# Side-chain swaps in an antibody against a bacterial HNH endonuclease

The target is a bacterial HNH endonuclease: MNTENKTFNIVEAAKAQKQYCDENPSPHFAPTSGRCWSCSRNIYEAVNHKGSEWNGVKYPDYVTGISVEKAGRELVTGCPHCNRSYCD

The starting antibody Fv, with its heavy chain (HC) and light chain (LC) each numbered sequentially: VH: QVQLQQSGPRLVRPSQTLSLTCAISGDSISSGDAILSWIRQSPSRGLEWLGRTILYLGWRNKYAVSVESRITVNPDTSRNQFTLQLNSVTPEDTALYYCARQDADIETNELTFYWGQGTLVTVSS VL: QSALTQPASVSGSPGQSITISCTGTSSLVGDNVAVHWYQQHPDKAPKVLLYEDSKRASGVSSRFSGSKSGNTASLTISGLQAEDQADYHCQSVDSGGEWVFGGGTKLTVL

Structure prediction before any mutation:
């Protein structure tokens, strides 16, 4: 999953979400620029998070962000970084 | 080239409404994902964000909890300006008031910040 | 009692480097939240120096740099100059969408 089909590109993801919304009967909820008005990060930019250790268990590094592929196939309704909803 | 020019009274009596205007030149207030804010500054509290409006499925406001019962931010697209109204002022509302605009550029992923010149408002009898 | 804590003052001599810290909870300074830095000279509006922790605003000297580790963001000014004497503010946005400013740091260049 993580090594397949994940392209992070702000301009292309924004275009993909616009095209998705033009082709489907839903409002464009995501900010046009991708800039989250809550956390200031761009929702289409990859943000790396260091893994952690808790109670003796190690958790792996992970990435948040909306890929071009995801933006092209589904409605974006929130920020992947801070979990702010844009559609409520 | 975007510029924010503030106007409004410098003296307001307690219990009255403080009204300030921020006129924008060089771009529309309805452009892109602009965030249009009011911020004030006093020696005792430093910089204090009061609220903002954004054009996002209609104009949408968010206010600081400390003033939300008394504040209104109003965009006016025909005059390319936005206003602050703060009701029932007390001497603790004495401050230097700023309007601010934050723009996002999708091509460069840059943020650009613009501030008005500031208006010192004194609340006194 | 600001939710973002900065030292009240910092001083340095011309040519030196200084660092100004900004500390808060993970919801204010963590990996998912951008911290911005503003410079404010007397009688002037704040001017953004850094946005998103470390990105320099247009026209800002490379002597200004930013970093973030744990729940602390840092502004570093290298090659200190007399013109750097000003107030410096950090700012982020809380989980409710409110902007939060640090208490500010007065930098004195001796």
């Amino acid at each position: 999953m993580n090594t397949e089909n994940k392209t992070f590109n702000i301009v292309e993801a924004a275009k993909a979400q616009k095209q998705y919304c033009d082709e489907n009967p839903s409002p464009h909820f995501a900010p046009t620029s991708g800039r989250c008005w809550s956390c200031s990060r761009n929702i289409y930019e990859a943000v790396n998070h260091k893994g952690s250790e808790w109670n003796g268990v190690k958790y792996p590094d992970y990435v948040t962000g909306i890929s071009v592929e995801k933006a092209g196939r589904e409605l974006v309704t929130g920020c992947p970084h801070c979990n702010r909803s844009y559609c409520d | 080239q975007v510029q924010l020019q503030q106007s409004g009274p410098r003296l307001v009596r307690p219990s009255q409404t403080l009204s300030l205007t921020c006129a924008i030149s060089g771009d529309s207030i309805s452009s892109g994902d602009a965030i249009l804010s009011w911020i004030r500054q006093s020696p005792s509290r430093g910089l204090e964000w009061l609220g903002r409006t954004i054009l996002y499925l209609g104009w949408r406001n968010k206010y600081a909890v400390s003033v939300e019962s008394r504040i209104t931010v109003n965009p006016d697209t025909s005059r390319n300006q936005f206003t602050l109204q703060l009701n029932s002022v007390t001497p603790e509302d004495t401050a230097l008031y700023y309007c601010a605009r934050q723009d996002a550029d999708i091509e460069t992923n840059e943020l650009t910040f613009y501030w008005g010149q500031g208006t010192l408002v004194t609340v006194s009898s | 009692q600001s939710a973002l804590t900065q030292p009240a003052s910092v001083s340095g001599s011309p040519g030196q480097s200084i660092t100004i810290s900004c500390t808060g909870t993970s919801s204010l300074v963590g990996d998912n939240v951008a911290v911005h830095w503003y410079q404010q000279h007397p009688d002037k509006a704040p001017k953004v120096l850094l946005y998103e922790d470390s990105k320099r605003a247009s026209g800002v000297s490379s002597r200004f740099s930013g970093s973030k580790s744990g729940n602390t963001a840092s502004l570093t000014i290298s090659g200190l100059q007399a013109e750097d004497q000003a107030d410096y503010h950090c700012q982020s946005v809380d989980s409710g969408g409110e902007w939060v400013f640090g208490g500010g740091t007065k930098l004195t260049v001796l």

Nothing here is measured in a lab: every structure and every outcome is a computed prediction.

## Trial 1: LC Lys55 to Trp

Swapping LC Lys55 to Trp in CDR-L2 is predicted to weaken binding relative to the parent, the best design so far. The lysine forms a salt bridge with target Glu45, although it also sits near the positive target Arg35. Tryptophan is bulky and cannot pair with that acid, which may explain the loss, but the variant has no reliable pose to inspect. The starting design remains the parent.

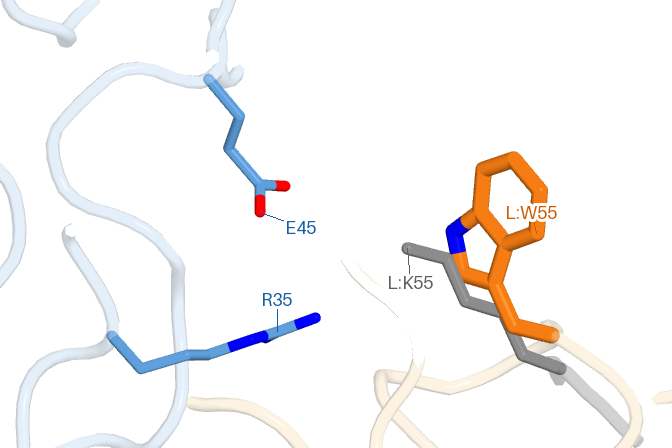
LC Lys55 to Trp beside target Arg35 and Glu45, with the old side chain gray, the new one orange and target residues blue. Dashes in these pictures mark polar contacts in a single prediction; the text counts only contacts that most of the models share.

## Trial 2: LC Glu52 to His

LC Glu52 to His, also in CDR-L2, is predicted to be harmless. Glutamate makes a salt bridge with target Arg35 but lies close to the like charge of target Glu45. Histidine gives up both and rests against target Arg41. The pose shifts too, with HC Ile35 moving from target Trp37 to target Arg35, among other changes. Gains and losses seem to cancel, and the parent stays.

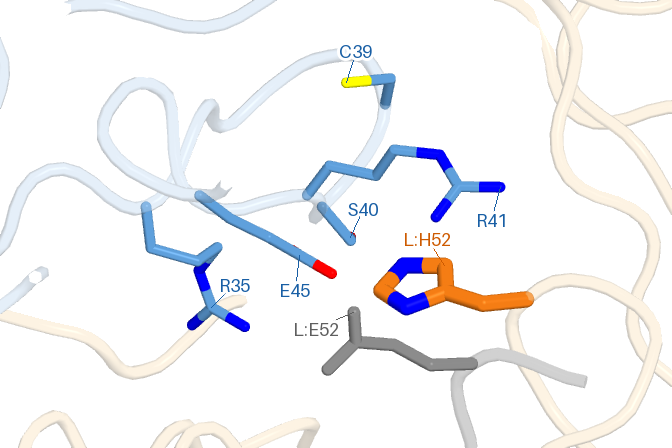
LC Glu52 to His, with target Arg35, Arg41 and Glu45.

## Trial 3: HC Asn109 to Tyr and LC Ala34 to Asn

Together, HC Asn109 to Tyr and LC Ala34 to Asn are predicted to be very harmful. In the parent's CDR-H3, Asn109 touches target Ile10 and hydrogen bonds to target Arg35, Asn42 and Glu45. In CDR-L1, Ala34 pairs backbone to backbone with target Cys39. Either larger side chain might crowd a close fit, but the variant cannot be placed with confidence and the blame cannot be divided. Both swaps are dropped.

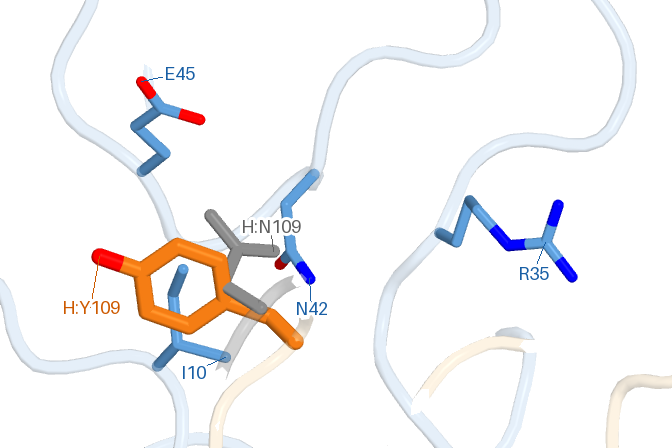
HC Asn109 to Tyr among target Ile10, Arg35, Asn42 and Glu45.

## Trial 4: LC Ala34 to Asn and LC Ser95 to Gly

Combining LC Ala34 to Asn with LC Ser95 to Gly is predicted to weaken binding greatly. Both original residues hydrogen bond through their backbones, Ala34 to target Cys39 and Ser95, in CDR-L3, to target Arg84. No trustworthy pose emerges, and the parent stands. Asn34 is a suspect because it appears here and in the previous loss, though it is not tested alone.

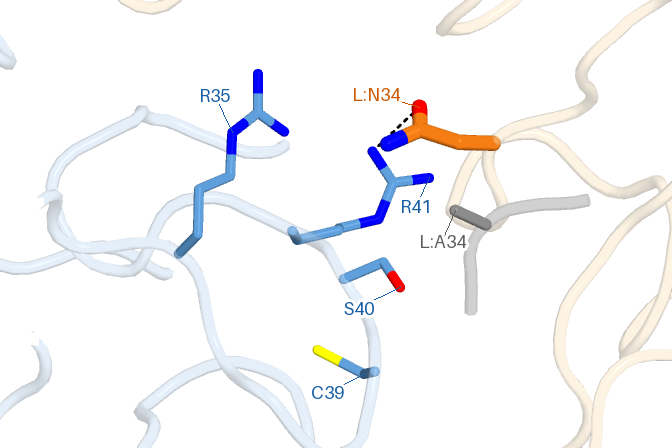
LC Ala34 to Asn near target Cys39, Ser40 and Arg41.

## Trial 5: HC Ile106 to Leu

HC Ile106 to Leu, in CDR-H3, is predicted to strengthen binding. Isoleucine lies against target Ser33 alone. Leucine keeps that contact and also reaches Ile10, Val11 and Ala14 on a target helix. The two side chains are the same size, so the benefit probably comes from shape: branching one carbon farther from the backbone lets leucine cover a hydrophobic patch. This design becomes the parent.

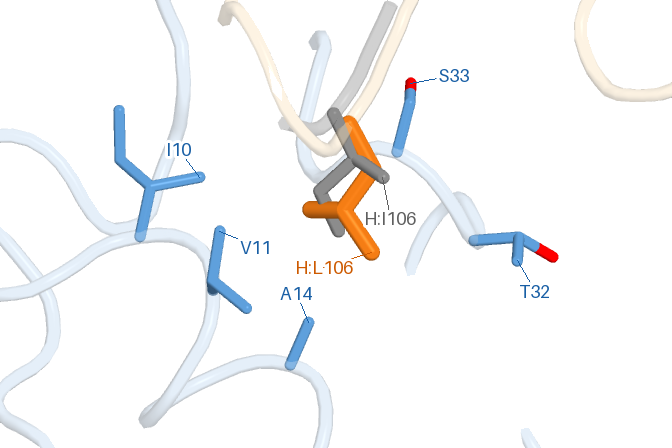
HC Ile106 to Leu, with target Ile10, Val11, Ala14 and Ser33.

## Trial 6: LC Gly97 to Asp

In CDR-L3, the swap of LC Gly97 to Asp is predicted to be helpful. Glycine only grazes target Ser38, whereas aspartate hydrogen bonds to it and settles against target Arg84 in a salt bridge. Elsewhere, HC Leu57 picks up contact with target Pro27. A carboxylate appears well suited to this spot between a hydroxyl and a positive charge, and Asp97 is carried forward.

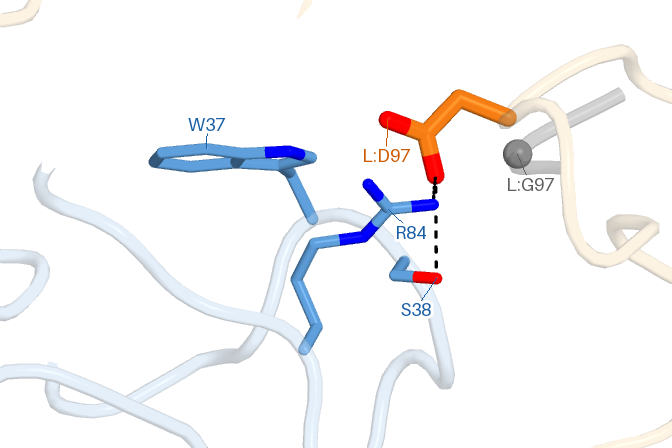
LC Gly97 to Asp beside target Trp37, Ser38 and Arg84.

## Trial 7: HC Gly32 to Asp

Changing HC Gly32 to Asp is predicted to leave binding about the same. This CDR-H1 glycine has no consistent contact with the target, and aspartate merely brushes target Thr32. HC Leu57 meanwhile loses its contact with target Pro27. The position seems to offer room but little to hold on to, so the parent keeps glycine.

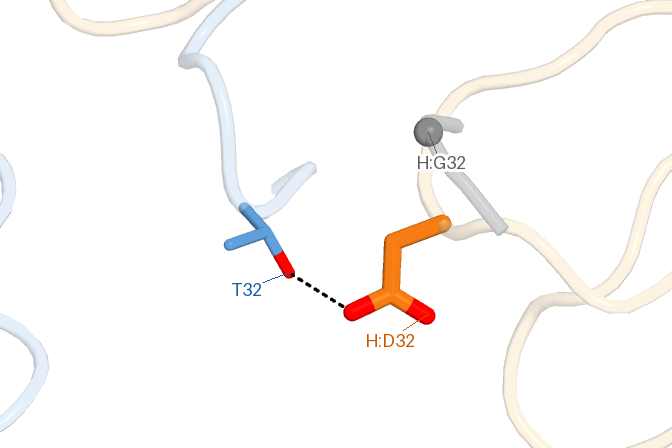
HC Gly32 to Asp near target Thr32, with the old binder laid onto the new pose.

## Trial 8: HC Tyr56 to Val and HC Leu57 to Gly

The CDR-H2 pair HC Tyr56 to Val and HC Leu57 to Gly is predicted to be harmless. Valine still leans on target Trp37, as tyrosine does, but glycine gives up leucine's contacts with target Pro27 and Phe29. Some packing against target Val11 and His81 also goes, while HC Arg60 gains a hydrogen bond to the backbone of target Tyr86. That bond may compensate, or the lost packing may matter little. Neither swap is kept.

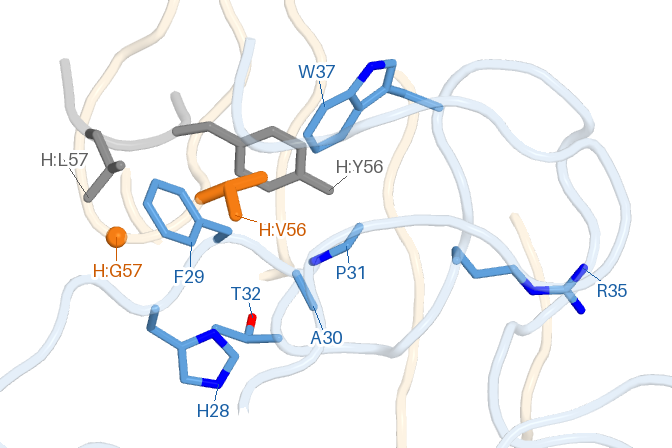
HC Tyr56 to Val and HC Leu57 to Gly, with target Phe29, Pro31 and Trp37.

## Trial 9: HC Asn109 to His

On its own, HC Asn109 to His is predicted to weaken binding sharply. Asparagine nestles against target Ile10 and Asn42 while hydrogen bonding to target Arg35, Asn42 and Glu45. Histidine can form hydrogen bonds too, but its ring is larger and presents them at different angles. A poor fit in this polar network is the likely cause, though there is no dependable pose to confirm it. Asn109 stays.

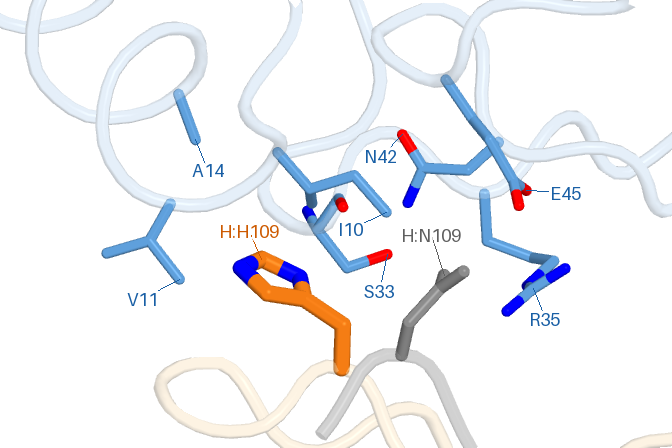
HC Asn109 to His amid target Ile10, Arg35, Asn42 and Glu45.

## Trial 10: HC Asn109 to Gly and LC Val93 to Leu

Pairing HC Asn109 to Gly with LC Val93 to Leu is predicted to be severely harmful. Glycine removes the amide that bonds to target Arg35, Asn42 and Glu45, and leucine adds bulk where Val93, in CDR-L3, meets target Ser38. The variant's pose is too uncertain to read. Losing the amide is a plausible cause, but the leucine could contribute, and both swaps are discarded.

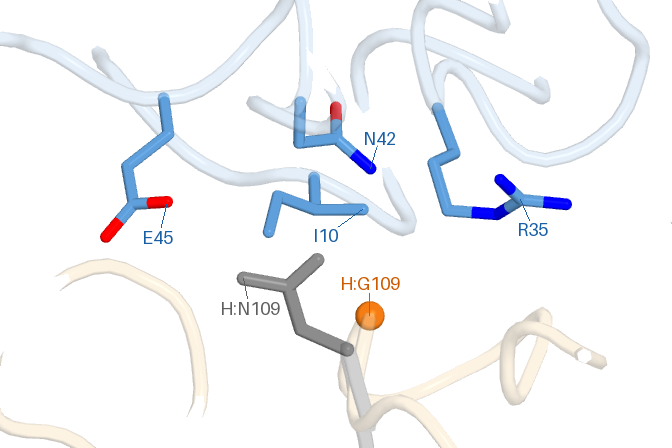
HC Asn109 to Gly, with target Ile10, Arg35, Asn42 and Glu45.

## Trial 11: LC Lys55 to Arg

LC Lys55 to Arg is predicted to be neutral. Arginine reproduces lysine's salt bridge with target Glu45, along with its closeness to target Arg35. Set beside the tryptophan result, this suggests that the site favors a flexible, positive side chain and cares little which one. The parent retains lysine.

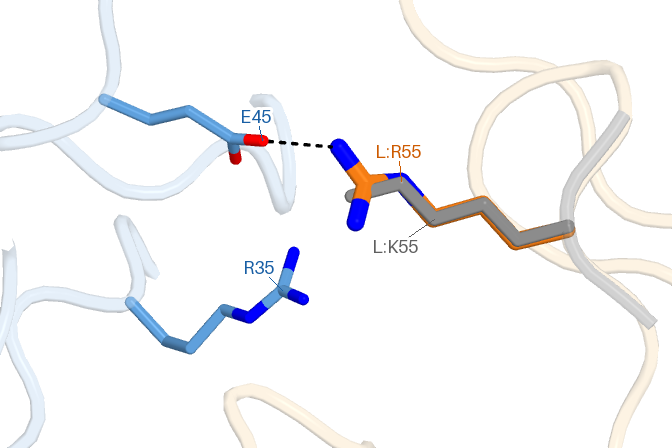
LC Lys55 to Arg beside target Arg35 and Glu45.

## Trial 12: LC Ser95 to Arg

Swapping LC Ser95 to Arg is predicted to be harmless. Serine's backbone hydrogen bond to target Arg84 disappears, and the new arginine finds no lasting partner. That bond appears dispensable in this parent, perhaps because LC Asp97 already engages the same target residue. With nothing gained, serine stays.

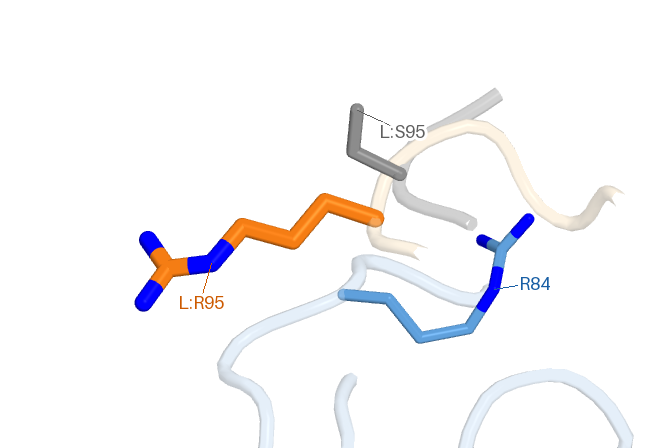
LC Ser95 to Arg near target Arg84.

## Trial 13: HC Tyr56 to His and LC Tyr51 to Asp

Made together, HC Tyr56 to His and LC Tyr51 to Asp are predicted to strengthen binding. Histidine preserves the packing against target Trp37 and adds a hydrogen bond to the backbone of target Phe29. In the LC framework, Tyr51 hardly reaches target Arg35, whereas aspartate forms a salt bridge with it. New packing also appears between HC Asp33 and target Pro31, and between LC Ala34 and target Ser40.

Each swap brings a plausible polar gain, so neither can claim the credit alone. Both enter the parent.

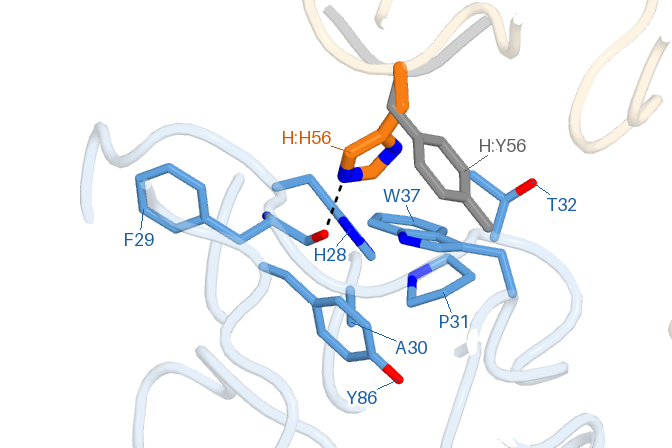
HC Tyr56 to His, with target His28, Phe29, Trp37 and Tyr86.

## Trial 14: HC Gly32 to Asp

On the updated parent, HC Gly32 to Asp is predicted to make little difference. Where glycine has no stable contact, aspartate now hydrogen bonds to target Thr32. HC His56 gains bonds to the target backbone at His28 and Ala30, and HC Asp33 meets target Trp37. However, HC Asp33 loses a bond to target Ser33, and LC Ala34 leaves target Ser40. This looks like an even trade, and the swap is not adopted.

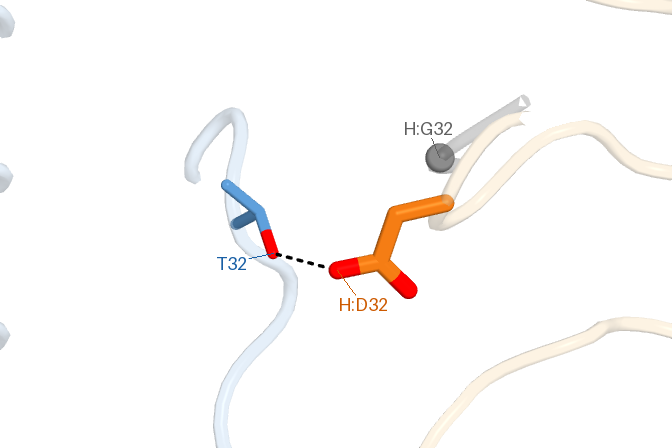
HC Gly32 to Asp beside target Thr32.

## Trial 15: HC Gly58 to Ser

HC Gly58 to Ser, in CDR-H2, is predicted to be harmless. Neither residue makes sustained contact with the target, so the added hydroxyl presumably has nothing to offer the interface. The parent is unchanged.

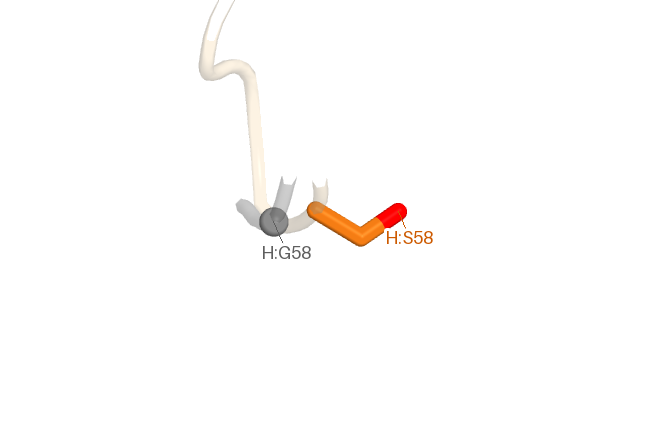
HC Gly58 to Ser, with no target residue close enough to draw.

## Trial 16: HC Asn109 to Gln

Lengthening HC Asn109 to Gln is predicted to weaken binding. Glutamine still touches target Ile10, hydrogen bonds to target Asn42 and holds target Arg35 through its own backbone. It loses the side-chain bond to that arginine and the packing against target Asn42. The drop is smaller than with histidine, yet one extra methylene seems enough to put the amide out of register. The parent keeps asparagine.

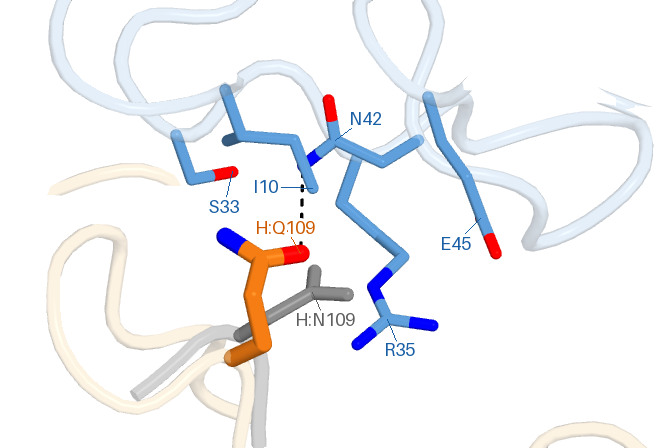
HC Asn109 to Gln among target Ile10, Arg35, Asn42 and Glu45.

## Trial 17: LC Asp97 to Glu

Extending LC Asp97 to Glu is predicted to leave binding much as it is. Glutamate maintains the salt bridge with target Arg84 and exchanges the hydrogen bond to target Ser38 for packing against both residues. Negative charge therefore seems to matter more here than exact length. Aspartate remains in the parent.

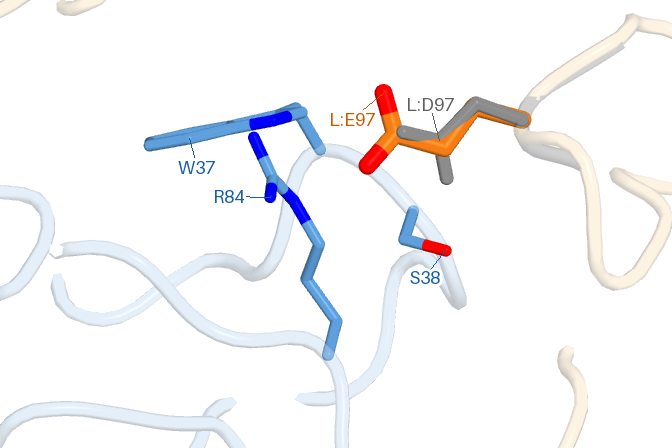
LC Asp97 to Glu, with target Trp37, Ser38 and Arg84.

## Trial 18: HC Gly32 to Asp and LC Lys55 to Arg

The combination of HC Gly32 to Asp and LC Lys55 to Arg is predicted to be neutral. Aspartate adds a hydrogen bond to target Thr32, and arginine preserves the salt bridge with target Glu45. HC His56 gains contacts with target His28, Ala30 and Pro31, but HC Asp33 loses a bond to target Ser33 and LC Asn32 lets go of target His81. The changes again appear to balance, and the parent stands.

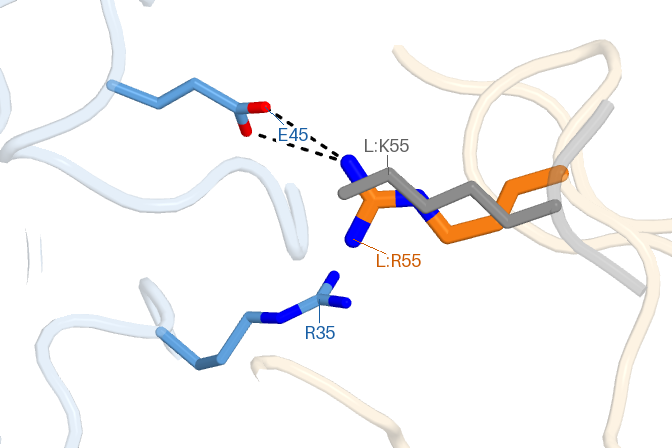
LC Lys55 to Arg near target Arg35 and Glu45.

## The resulting design

The best design comes from trial 13 and carries HC Tyr56 to His, HC Ile106 to Leu, LC Tyr51 to Asp and LC Gly97 to Asp. It is predicted to bind far better than the starting antibody, and its interface is modelled with confidence.

Its sequence is: VH: QVQLQQSGPRLVRPSQTLSLTCAISGDSISSGDAILSWIRQSPSRGLEWLGRTILHLGWRNKYAVSVESRITVNPDTSRNQFTLQLNSVTPEDTALYYCARQDADLETNELTFYWGQGTLVTVSS VL: QSALTQPASVSGSPGQSITISCTGTSSLVGDNVAVHWYQQHPDKAPKVLLDEDSKRASGVSSRFSGSKSGNTASLTISGLQAEDQADYHCQSVDSGDEWVFGGGTKLTVL

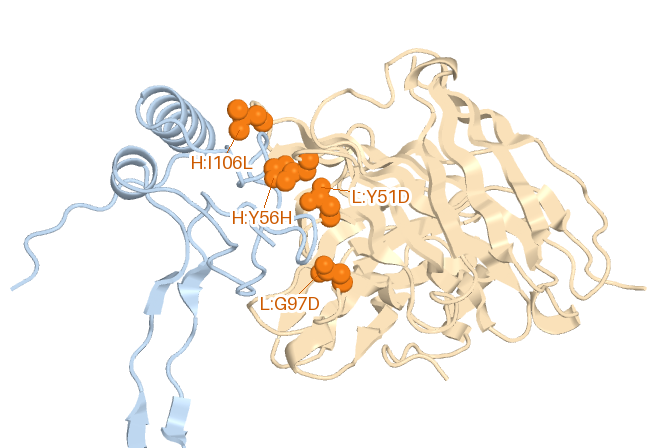
The whole final complex, with the target pale blue, the binder pale orange and side chains that differ from the start as orange spheres.

## What this target wants from a binder

The predictions favor acidic side chains facing the target's arginines. LC Asp51 and Glu52 pair with target Arg35, LC Glu52 and Asp53 with target Arg41, and either Asp or Glu at LC 97 with target Arg84. Not every acid is essential, since LC 52 tolerates histidine in the starting design. Opposite target Glu45, the preference at LC 55 is for Lys or Arg over Trp.

In CDR-H3, the predictions favor exact shape. HC 109 does best as asparagine, whose short amide links target Arg35 and Asn42, and HC 106 does better as leucine, which reaches the hydrophobic helix face. HC Ile35, Ile54 and His56 cover target Trp37, although the benefit of His56 is seen only together with LC Asp51.

The main thing the predictions argue against is replacing HC Asn109, even with glutamine. Keeping LC Ala34 and Val93 small also looks prudent, though that evidence comes from paired swaps. The swaps tried at HC 32, HC 58 and LC 95 bring no predicted gain, and HC 32 shows why a new hydrogen bond should be weighed against what shifts around it.